The target is the ferrous iron transporter FeoA-like domain-containing protein from Butyricicoccus.

Target sequence: MTCCKSSLSQMPAGQQAVIGRIEVPETLAERLTALGILEGTTVKCLGAGPLGDPVAYEVRRTVIALRRADCMGIEVC

Starting nanobody (VHH), numbered sequentially along the chain: QVQLQESGGGLVQAGESLRLSCAASGGTFSRYADGWFRQAPGKEREFVASILWKSGTTYAMDFVKGRFTISRDNSKNTLYLQMNSLKPEDTAVYYCAAAMPIRRSKRVRLRRYWGQGTQVTVSS

Modelled complex:
Amino acid sequence: MTCCKSSLSQMPAGQQAVIGRIEVPETLAERLTALGILEGTTVKCLGAGPLGDPVAYEVRRTVIALRRADCMGIEVC
Amino acid sequence: QVQLQESGGGLVQAGESLRLSCAASGGTFSRYADGWFRQAPGKEREFVASILWKSGTTYAMDFVKGRFTISRDNSKNTLYLQMNSLKPEDTAVYYCAAAMPIRRSKRVRLRRYWGQGTQVTVSS
């Protein structure tokens, strides 16, 4: 399996990936760090809402919603 | 270069308490959040608790709720984990981690630093 340097925003629903480099707006950075979501964290895309944004992701038995613009700053492998 | 060193681990009996410390050194830096993780033999490292440096807001996983308290002392650049009512399943190597921002225009790149770990063993 090839580890791609793609963004979280490009994940199709149902796919799992490992978070790599994180470069996001400050408010999201605070939220991610408070939840222990760091480089190396496994994430699963659950799909987008009715308007295609935000996208739901599962992390450690919890669900977070992220806007696609914010996901562009989160690399996955 | 930031260096993190955990201390305070040891062998205790179920029901007892331990206080872990994590000292940061190696220069001046802005910190976003710090946290504790743990890793039991044969298991993946799991998140335990975190604290935001700016607001002091804390978050802890349900499996330690009411038993573990994360705190900090800004003057000593030190993070603490007070662990009460310890259970054998809390046996693990405990690691502190710091999330440090690198500001880039209107975005922040997070850089993560880990300590070496401190062993906590809880006998029944």
């Amino acid at each position: 399996m090839t580890c791609c340097k793609s963004s979280l925003s490009q994940m199709p629903a149902g796919q799992q990936a490992v978070i790599g480099r994180i470069e996001v707006p400050e408010t999201l950075a605070e939220r991610l760090t408070a939840l222990g979501i760091l480089e190396g964290t496994t994430v699963k895309c659950l799909g987008a809402g009715p308007l295609g944004d935000p996208v739901a992701y599962e992390v450690r038995r919890t669900v977070i919603a992220l806007r696609r613009a914010d996901c562009m700053g989160i690399e996955v492998c | 270069q930031v260096q993190l060193q955990e201390s305070g681990g040891g062998l205790v009996q179920a029901g007892e308490s331990l206080r872990l410390s994590c000292a940061a050194s190696g220069g001046t830096f802005s910190r976003y959040a710090d946290g504790w993780f743990r890793q039991a033999p044969g298991k993946e490292r799991e998140f335990v608790a975190s604290i935001l440096w700016k607001s002091g807001t804390t978050y802890a996983m349900d499996f330690v709720k009411g038993r573990f308290t994360i705190s900090r002392d800004n003057s000593k650049n030190t993070l603490y984990l007070q662990m009460n009512s310890l259970k054998p399943e809390d046996t693990a190597v405990y690691y502190c981690a710091a999330a440090m921002p690198i500001r880039r225009s209107k975005r922040v790149r997070l850089r993560r630093y880990w300590g070496q770990g401190t062993q906590v063993t809880v006998s029944s």

All structures and binding outcomes here come from prediction, and none has been measured.

With R107Q/L110Y, the binder is predicted to bind the target less readily. Both positions lie in CDR3, along a target loop. In the starting design, our first baseline, R107 hydrogen bonds to the backbone of target E23 and rests against E23 and V24. L110 makes a backbone-to-backbone hydrogen bond with target I22 and fits its side chain against I22, A29 and T33. The variant has no reliable pose to inspect. Glutamine gives up a positive charge beside a glutamate and tyrosine may crowd the leucine's space, but either could be responsible.

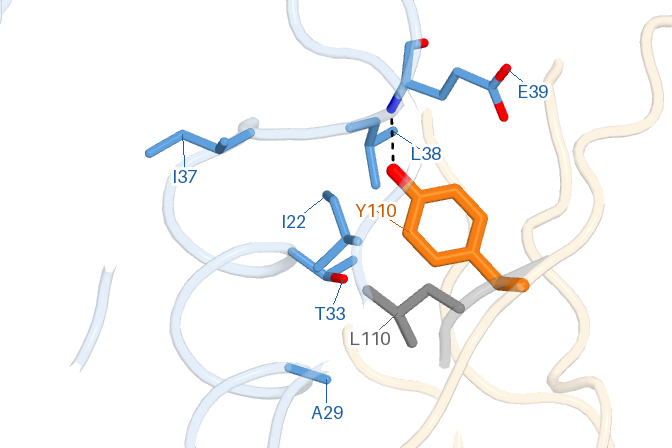
L110Y near target I22, A29, T33 and L38, with the old side chain in gray, the new one in orange and target residues in blue. In every panel, a dashed line is a polar contact in that particular model; the text follows the consensus of the predictions, so the two can differ.

For Y32F/R107P, the computed verdict is destabilizing for binding. Y32, in CDR1, lies across E26, A29 and E30 of a target helix and hydrogen bonds to E26. Phenylalanine keeps the ring without the hydroxyl, while proline removes the long side chain of R107 and constrains the CDR3 backbone. The model cannot place this variant with confidence, and this design alone does not separate the two effects.

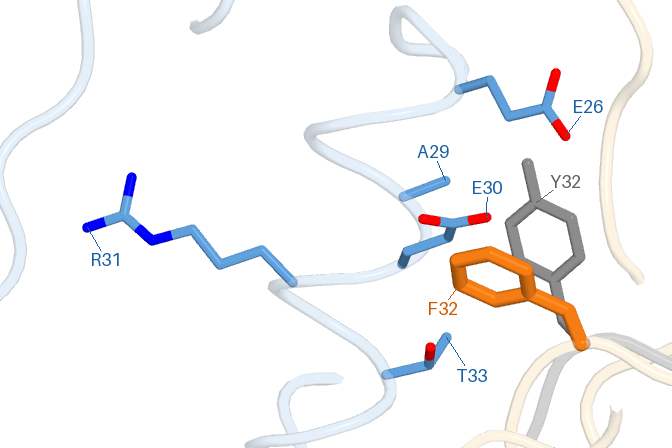
Y32F laid onto the baseline pose, near target E26, A29, E30 and T33.

Following S50Y/R104Y, the modelled complex is less stable. S50, in CDR2, sits against target A34 and hydrogen bonds to its backbone, a close approach that may leave no room for tyrosine. R104, in CDR3, is near the like-charged target R21, so removing its charge could in principle relieve repulsion. Any such benefit fails to show in the pair, whose pose is uncertain.

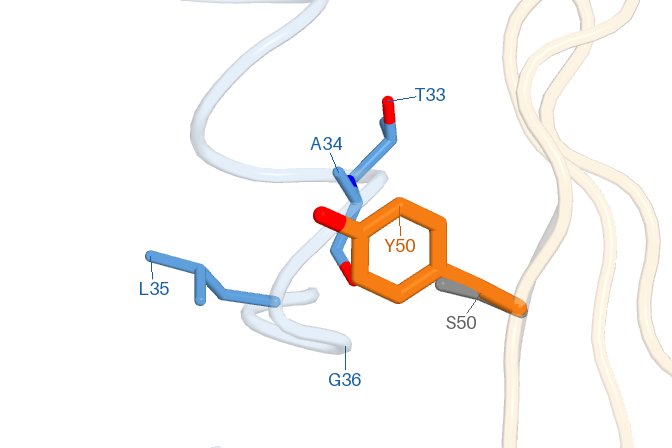
S50Y laid onto the baseline pose, near target T33, A34, L35 and G36.

L52M is predicted to be about binding-neutral. This CDR2 leucine touches target A34, and the longer, more flexible methionine reaches E30 as well. Elsewhere, binder L110 loses touch with target T33, and binder R112 loses its packing and hydrogen bond with target E39. The gains and losses may simply cancel, and the baseline stays as it is.

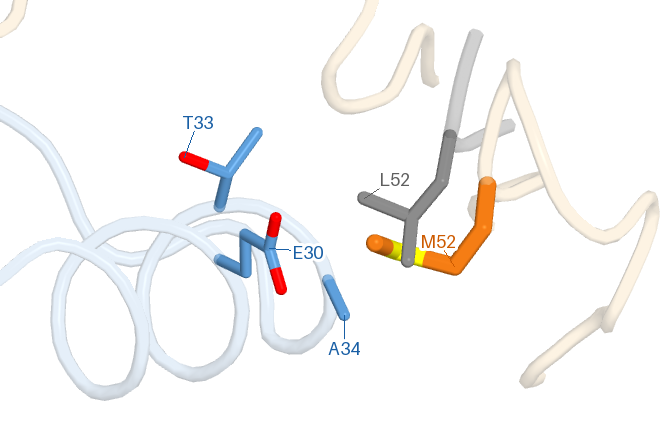
L52M beside target E30, T33 and A34.

The A33P/V108Q variant is expected to lose affinity. Binder A33, in CDR1, touches target T33, while V108, in CDR3, pairs its backbone with target V24 and leans on E26. No dependable pose emerges. Proline could distort CDR1, and glutamine replaces a compact, nonpolar side chain with a flexible, polar one, but neither can be singled out.

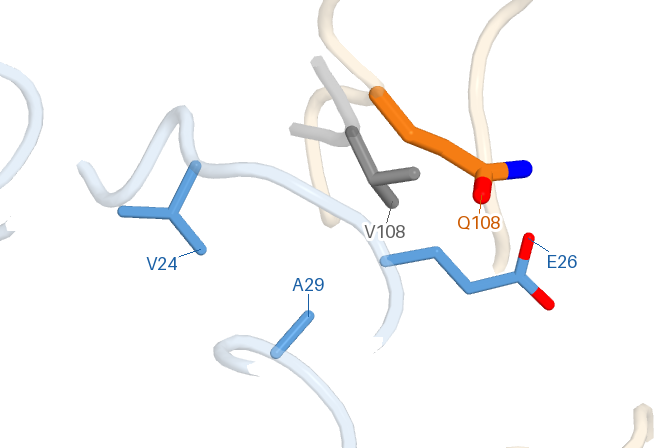
V108Q near target V24, E26 and A29.

Carrying L110W alone, the binder engages the target less readily in the prediction, with no well-defined pose. Leucine fits between the target loop at I22 and the helix at A29 and T33. Tryptophan is also hydrophobic but much larger and more rigid, so my inference is that it fits poorly and disturbs the backbone pairing with I22.

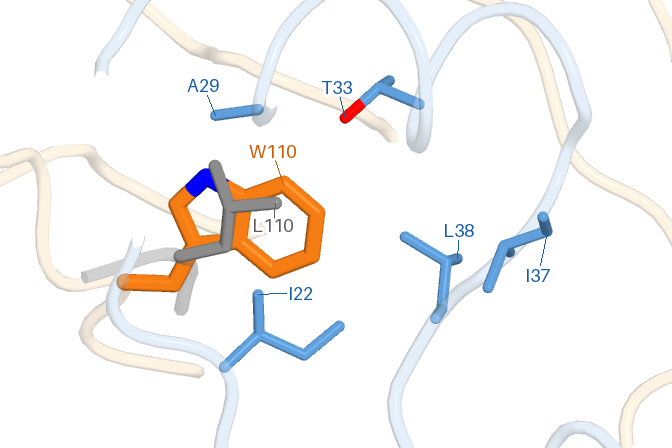
L110W among target I22, A29, T33, I37 and L38.

The next design, L52Y/A99R, is computed to be destabilizing. Binder L52 and A99, the latter in CDR3, touch neighboring residues of the target helix, A34 and T33 respectively. Both substitutions add bulk, and arginine brings a charge to a spot held by a methyl group. Crowding is plausible, though without a trustworthy pose I cannot say at which position.

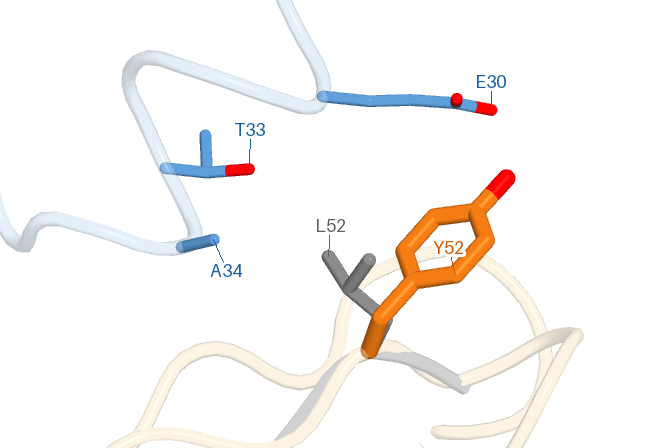
L52Y laid onto the baseline pose, near target E30, T33 and A34.

After V108T, the complex is predicted to be less stable. Threonine has nearly the shape of valine, with a hydroxyl in place of one methyl, and in principle could keep the backbone bond to target V24. Yet the pose becomes uncertain. As glutamine here was also part of a weaker design, the spot against target E26 may prefer a nonpolar side chain.

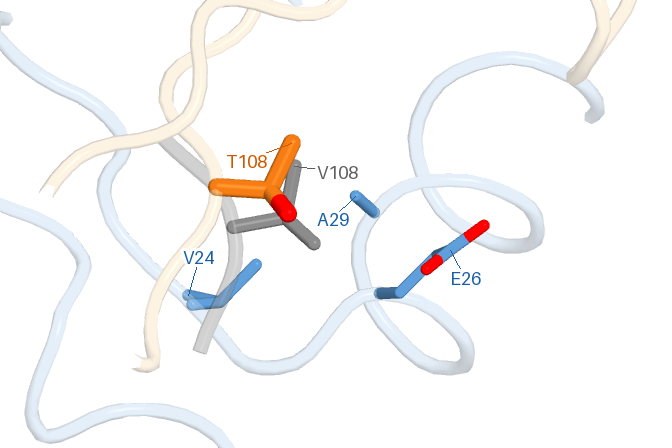
V108T near target V24, E26 and A29.

R112L comes out roughly neutral for predicted binding. This CDR3 arginine lies against target L38 and E39 and hydrogen bonds to the E39 backbone, whereas leucine keeps only the packing on E39. Binder Y32 also loses its hold on target E26, and framework F37 its contact with target L38. That so much can go at little cost suggests these contacts are not decisive. The substitution is not carried forward.

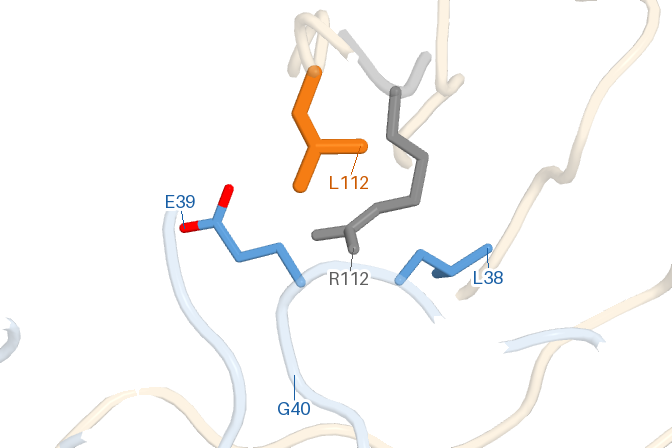
R112L beside target L38, E39 and G40.

The Y32F variant is expected to gain affinity, and it becomes the baseline. The hydrogen bond to target E26 goes with the hydroxyl, but the ring still covers E26, A29 and E30 and now reaches T33 too. Nonpolar coverage of the helix apparently matters more than that bond, for which water can compete. This also points to the proline as the likely problem in Y32F/R107P.

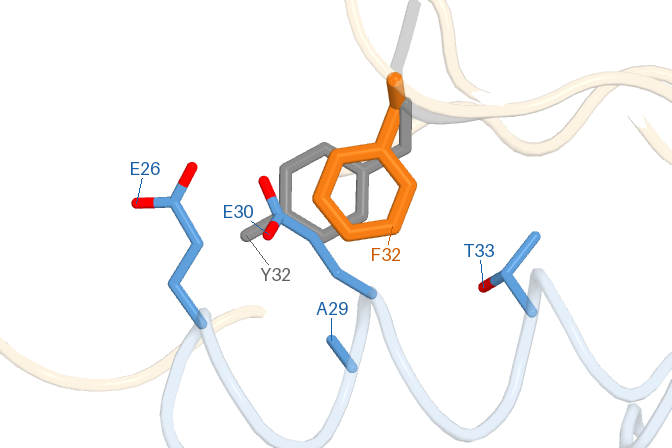
Y32F against target E26, A29, E30 and T33.

With L110G, the binder is predicted to bind far less readily, and its position on the target is no longer clear. In the current baseline, L110 contacts target I22 and A29 and pairs with the I22 backbone. Glycine removes the side chain and loosens the main chain, probably undermining both interactions. Taken with L110W, this suggests a site that needs filling, but only to about the size of leucine.

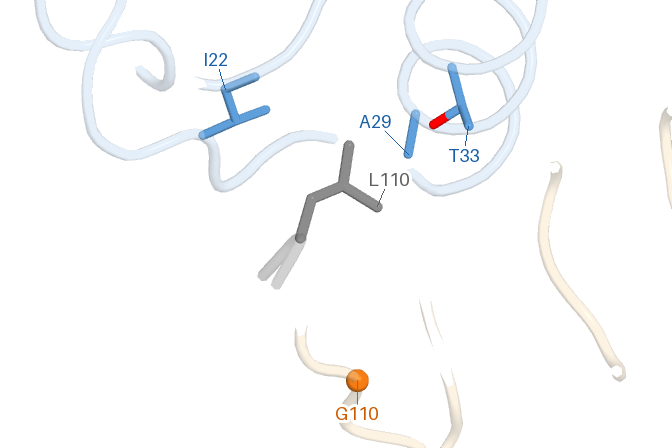
L110G laid onto the baseline pose, near target I22, A29 and T33.

For A99V/R112L, the computed verdict is strongly stabilizing, and both substitutions join the baseline. V99 keeps the alanine's contact with target T33 and extends to L38, which L112 also touches, as the arginine did in the preceding baseline. Meanwhile, contact with target A34 shifts from binder S50 to Y59 in CDR2. The likely benefit is a more complete hydrophobic cluster around target L38. It is tempting to credit valine, since R112L was neutral before, but that was on a different baseline and A99V has not been tried alone.

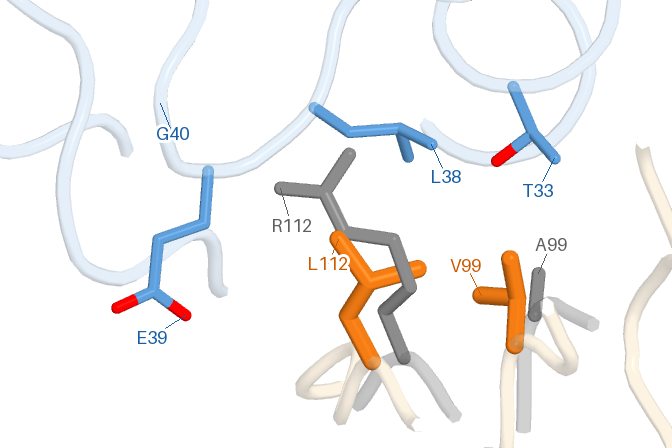
A99V/R112L around target T33, L38, E39 and G40.

Following L112P, the modelled complex is about equally stable, so leucine stays. Proline only grazes target L38 and E39, but binder W114 now meets L38, V108 reaches target A29, and S50 regains target A34. Neighbors seem able to compensate for a shorter side chain at 112, which fits the tolerance this position showed earlier.

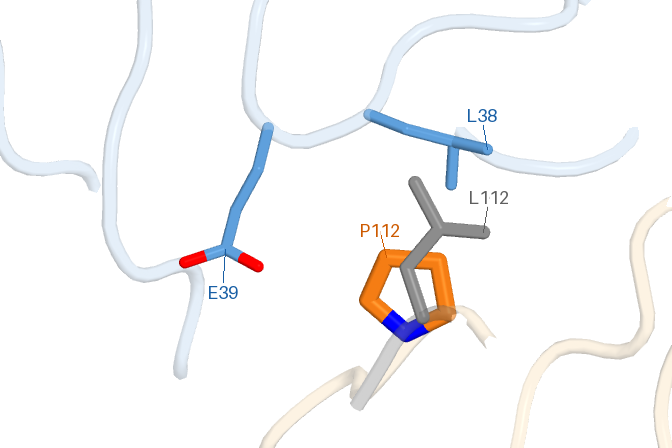
L112P beside target L38 and E39.

A33S is a predicted gain for binding and is carried into the baseline. The contacts do not really explain it. Serine makes only glancing contact with target T33, less than alanine did, and although binder S50 returns to target A34, that also happened with L112P without any gain. An effect on the shape of CDR1 is possible, but that is a guess.

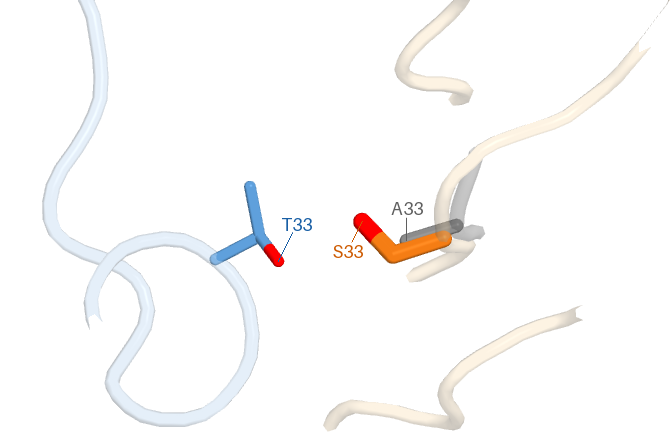
Binder substitution A33S beside target T33.

The R103T variant is expected to lose affinity. R103, in CDR3, forms a salt bridge with target E26, while the short, uncharged threonine makes no lasting contact with the target. A salt bridge that binder R104 makes with target E23 in this baseline also disappears, as does the packing of S50 on target A34. The arginine probably helps hold this part of CDR3 against the target's acidic residues.

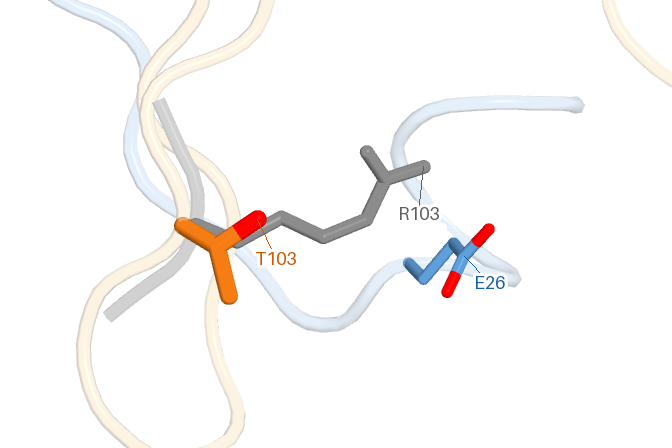
R103T near target E26.

Given S105G/V108L, the binder is predicted to bind much as before, and the baseline is unchanged. CDR3 position 105 has no steady target contact as either residue. L108 keeps the backbone bond to target V24 and the packing on E26, consistent with a nonpolar preference there. Binder S33 gains packing and a hydrogen bond with target T33, and R107 reaches target P25. Perhaps offsetting this, binder Y59 lets go of target A34 and V99 of target L38.

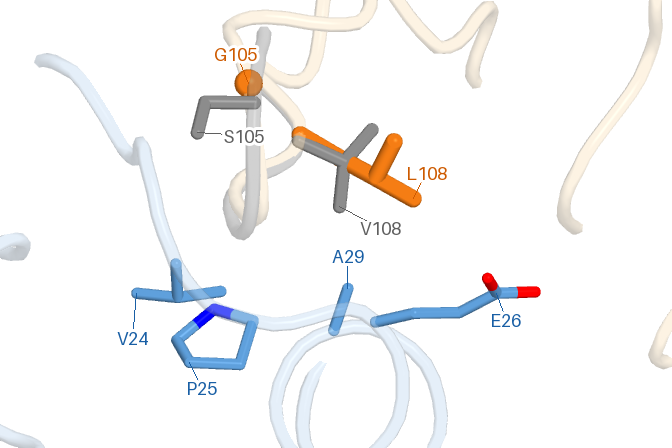
S105G/V108L, with target V24, P25, E26 and A29.

On its own, S105G is computed to be essentially neutral and is not kept. Neither serine nor glycine engages the target here, and the other contacts are unchanged. This suggests that V108L was also close to neutral in the paired design.

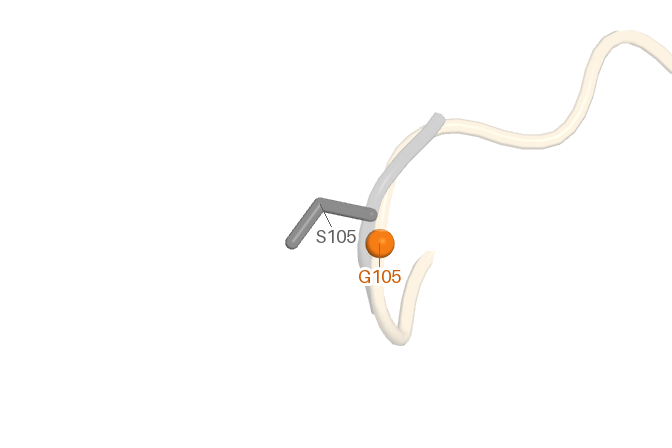
S105G, with no target residue close enough to be drawn.

After V99F/L110F, the predicted complex is much less stable. F99 touches the same target residues as valine, T33 and L38. F110 still contacts target I22 but trades A29 for T33 and loses the backbone hydrogen bond to I22, while binder S33 gains a hydrogen bond to T33. The rings may be prying CDR3 away from the target loop. That would agree with the other aromatic substitutions at 110, although F99 could share the blame.

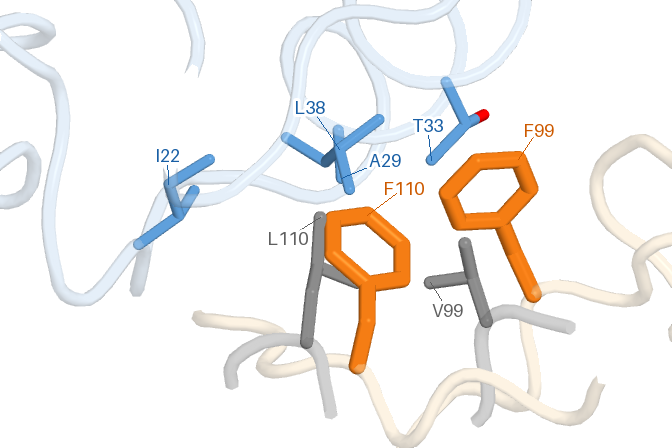
V99F/L110F among target I22, A29, T33 and L38.

The best design overall carries Y32F/A33S/A99V/R112L. It is predicted to bind far better than the starting nanobody, with a confidently modelled interface.

Final sequence: QVQLQESGGGLVQAGESLRLSCAASGGTFSRFSDGWFRQAPGKEREFVASILWKSGTTYAMDFVKGRFTISRDNSKNTLYLQMNSLKPEDTAVYYCAAVMPIRRSKRVRLRLYWGQGTQVTVSS

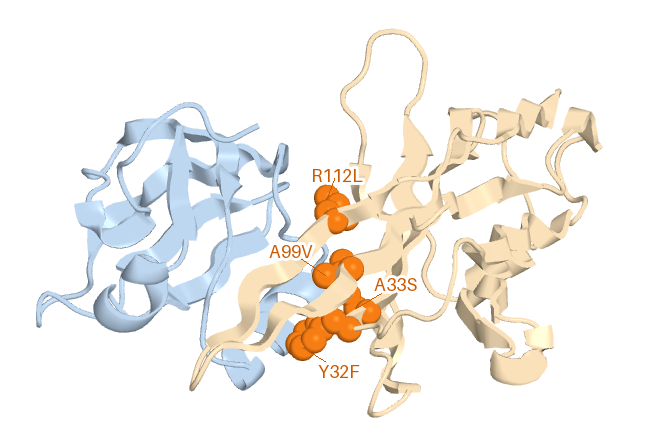
The final complex, with the target in pale blue, the binder in pale orange and the side chains that differ from the start as orange spheres.

For this target, the predictions favor a CDR3 that pairs its backbone with the loop at I22 and V24, through binder positions 110 and 108. Position 110 does best as leucine, with glycine and tryptophan both unfavorable, and 108 suits a nonpolar residue such as valine or leucine. Positive charge belongs near the target's glutamates. The evidence is clearest for R103 opposite E26, while R104 and R107 engage E23 but were only changed alongside other residues.

On the target helix and nearby L38, the predictions favor snug nonpolar packing: phenylalanine at binder 32 across E26, A29, E30 and T33, and valine at 99 together with leucine at 112 around L38. Serine is preferred to alanine at binder 33, for unclear reasons. Framework F37 and F47 and CDR2 Y59 complete the surface against target L38, L35, G36, R60 and A34, though none was varied. Position 52 tolerates methionine, and 105 and 112 have some freedom.

The things to avoid are a large change of size at 110, polar side chains at 108 and loss of the arginine at 103. Bulky residues at 50, 52 or 99 and proline at 33 or 107 also look risky, although each appeared only in a paired substitution.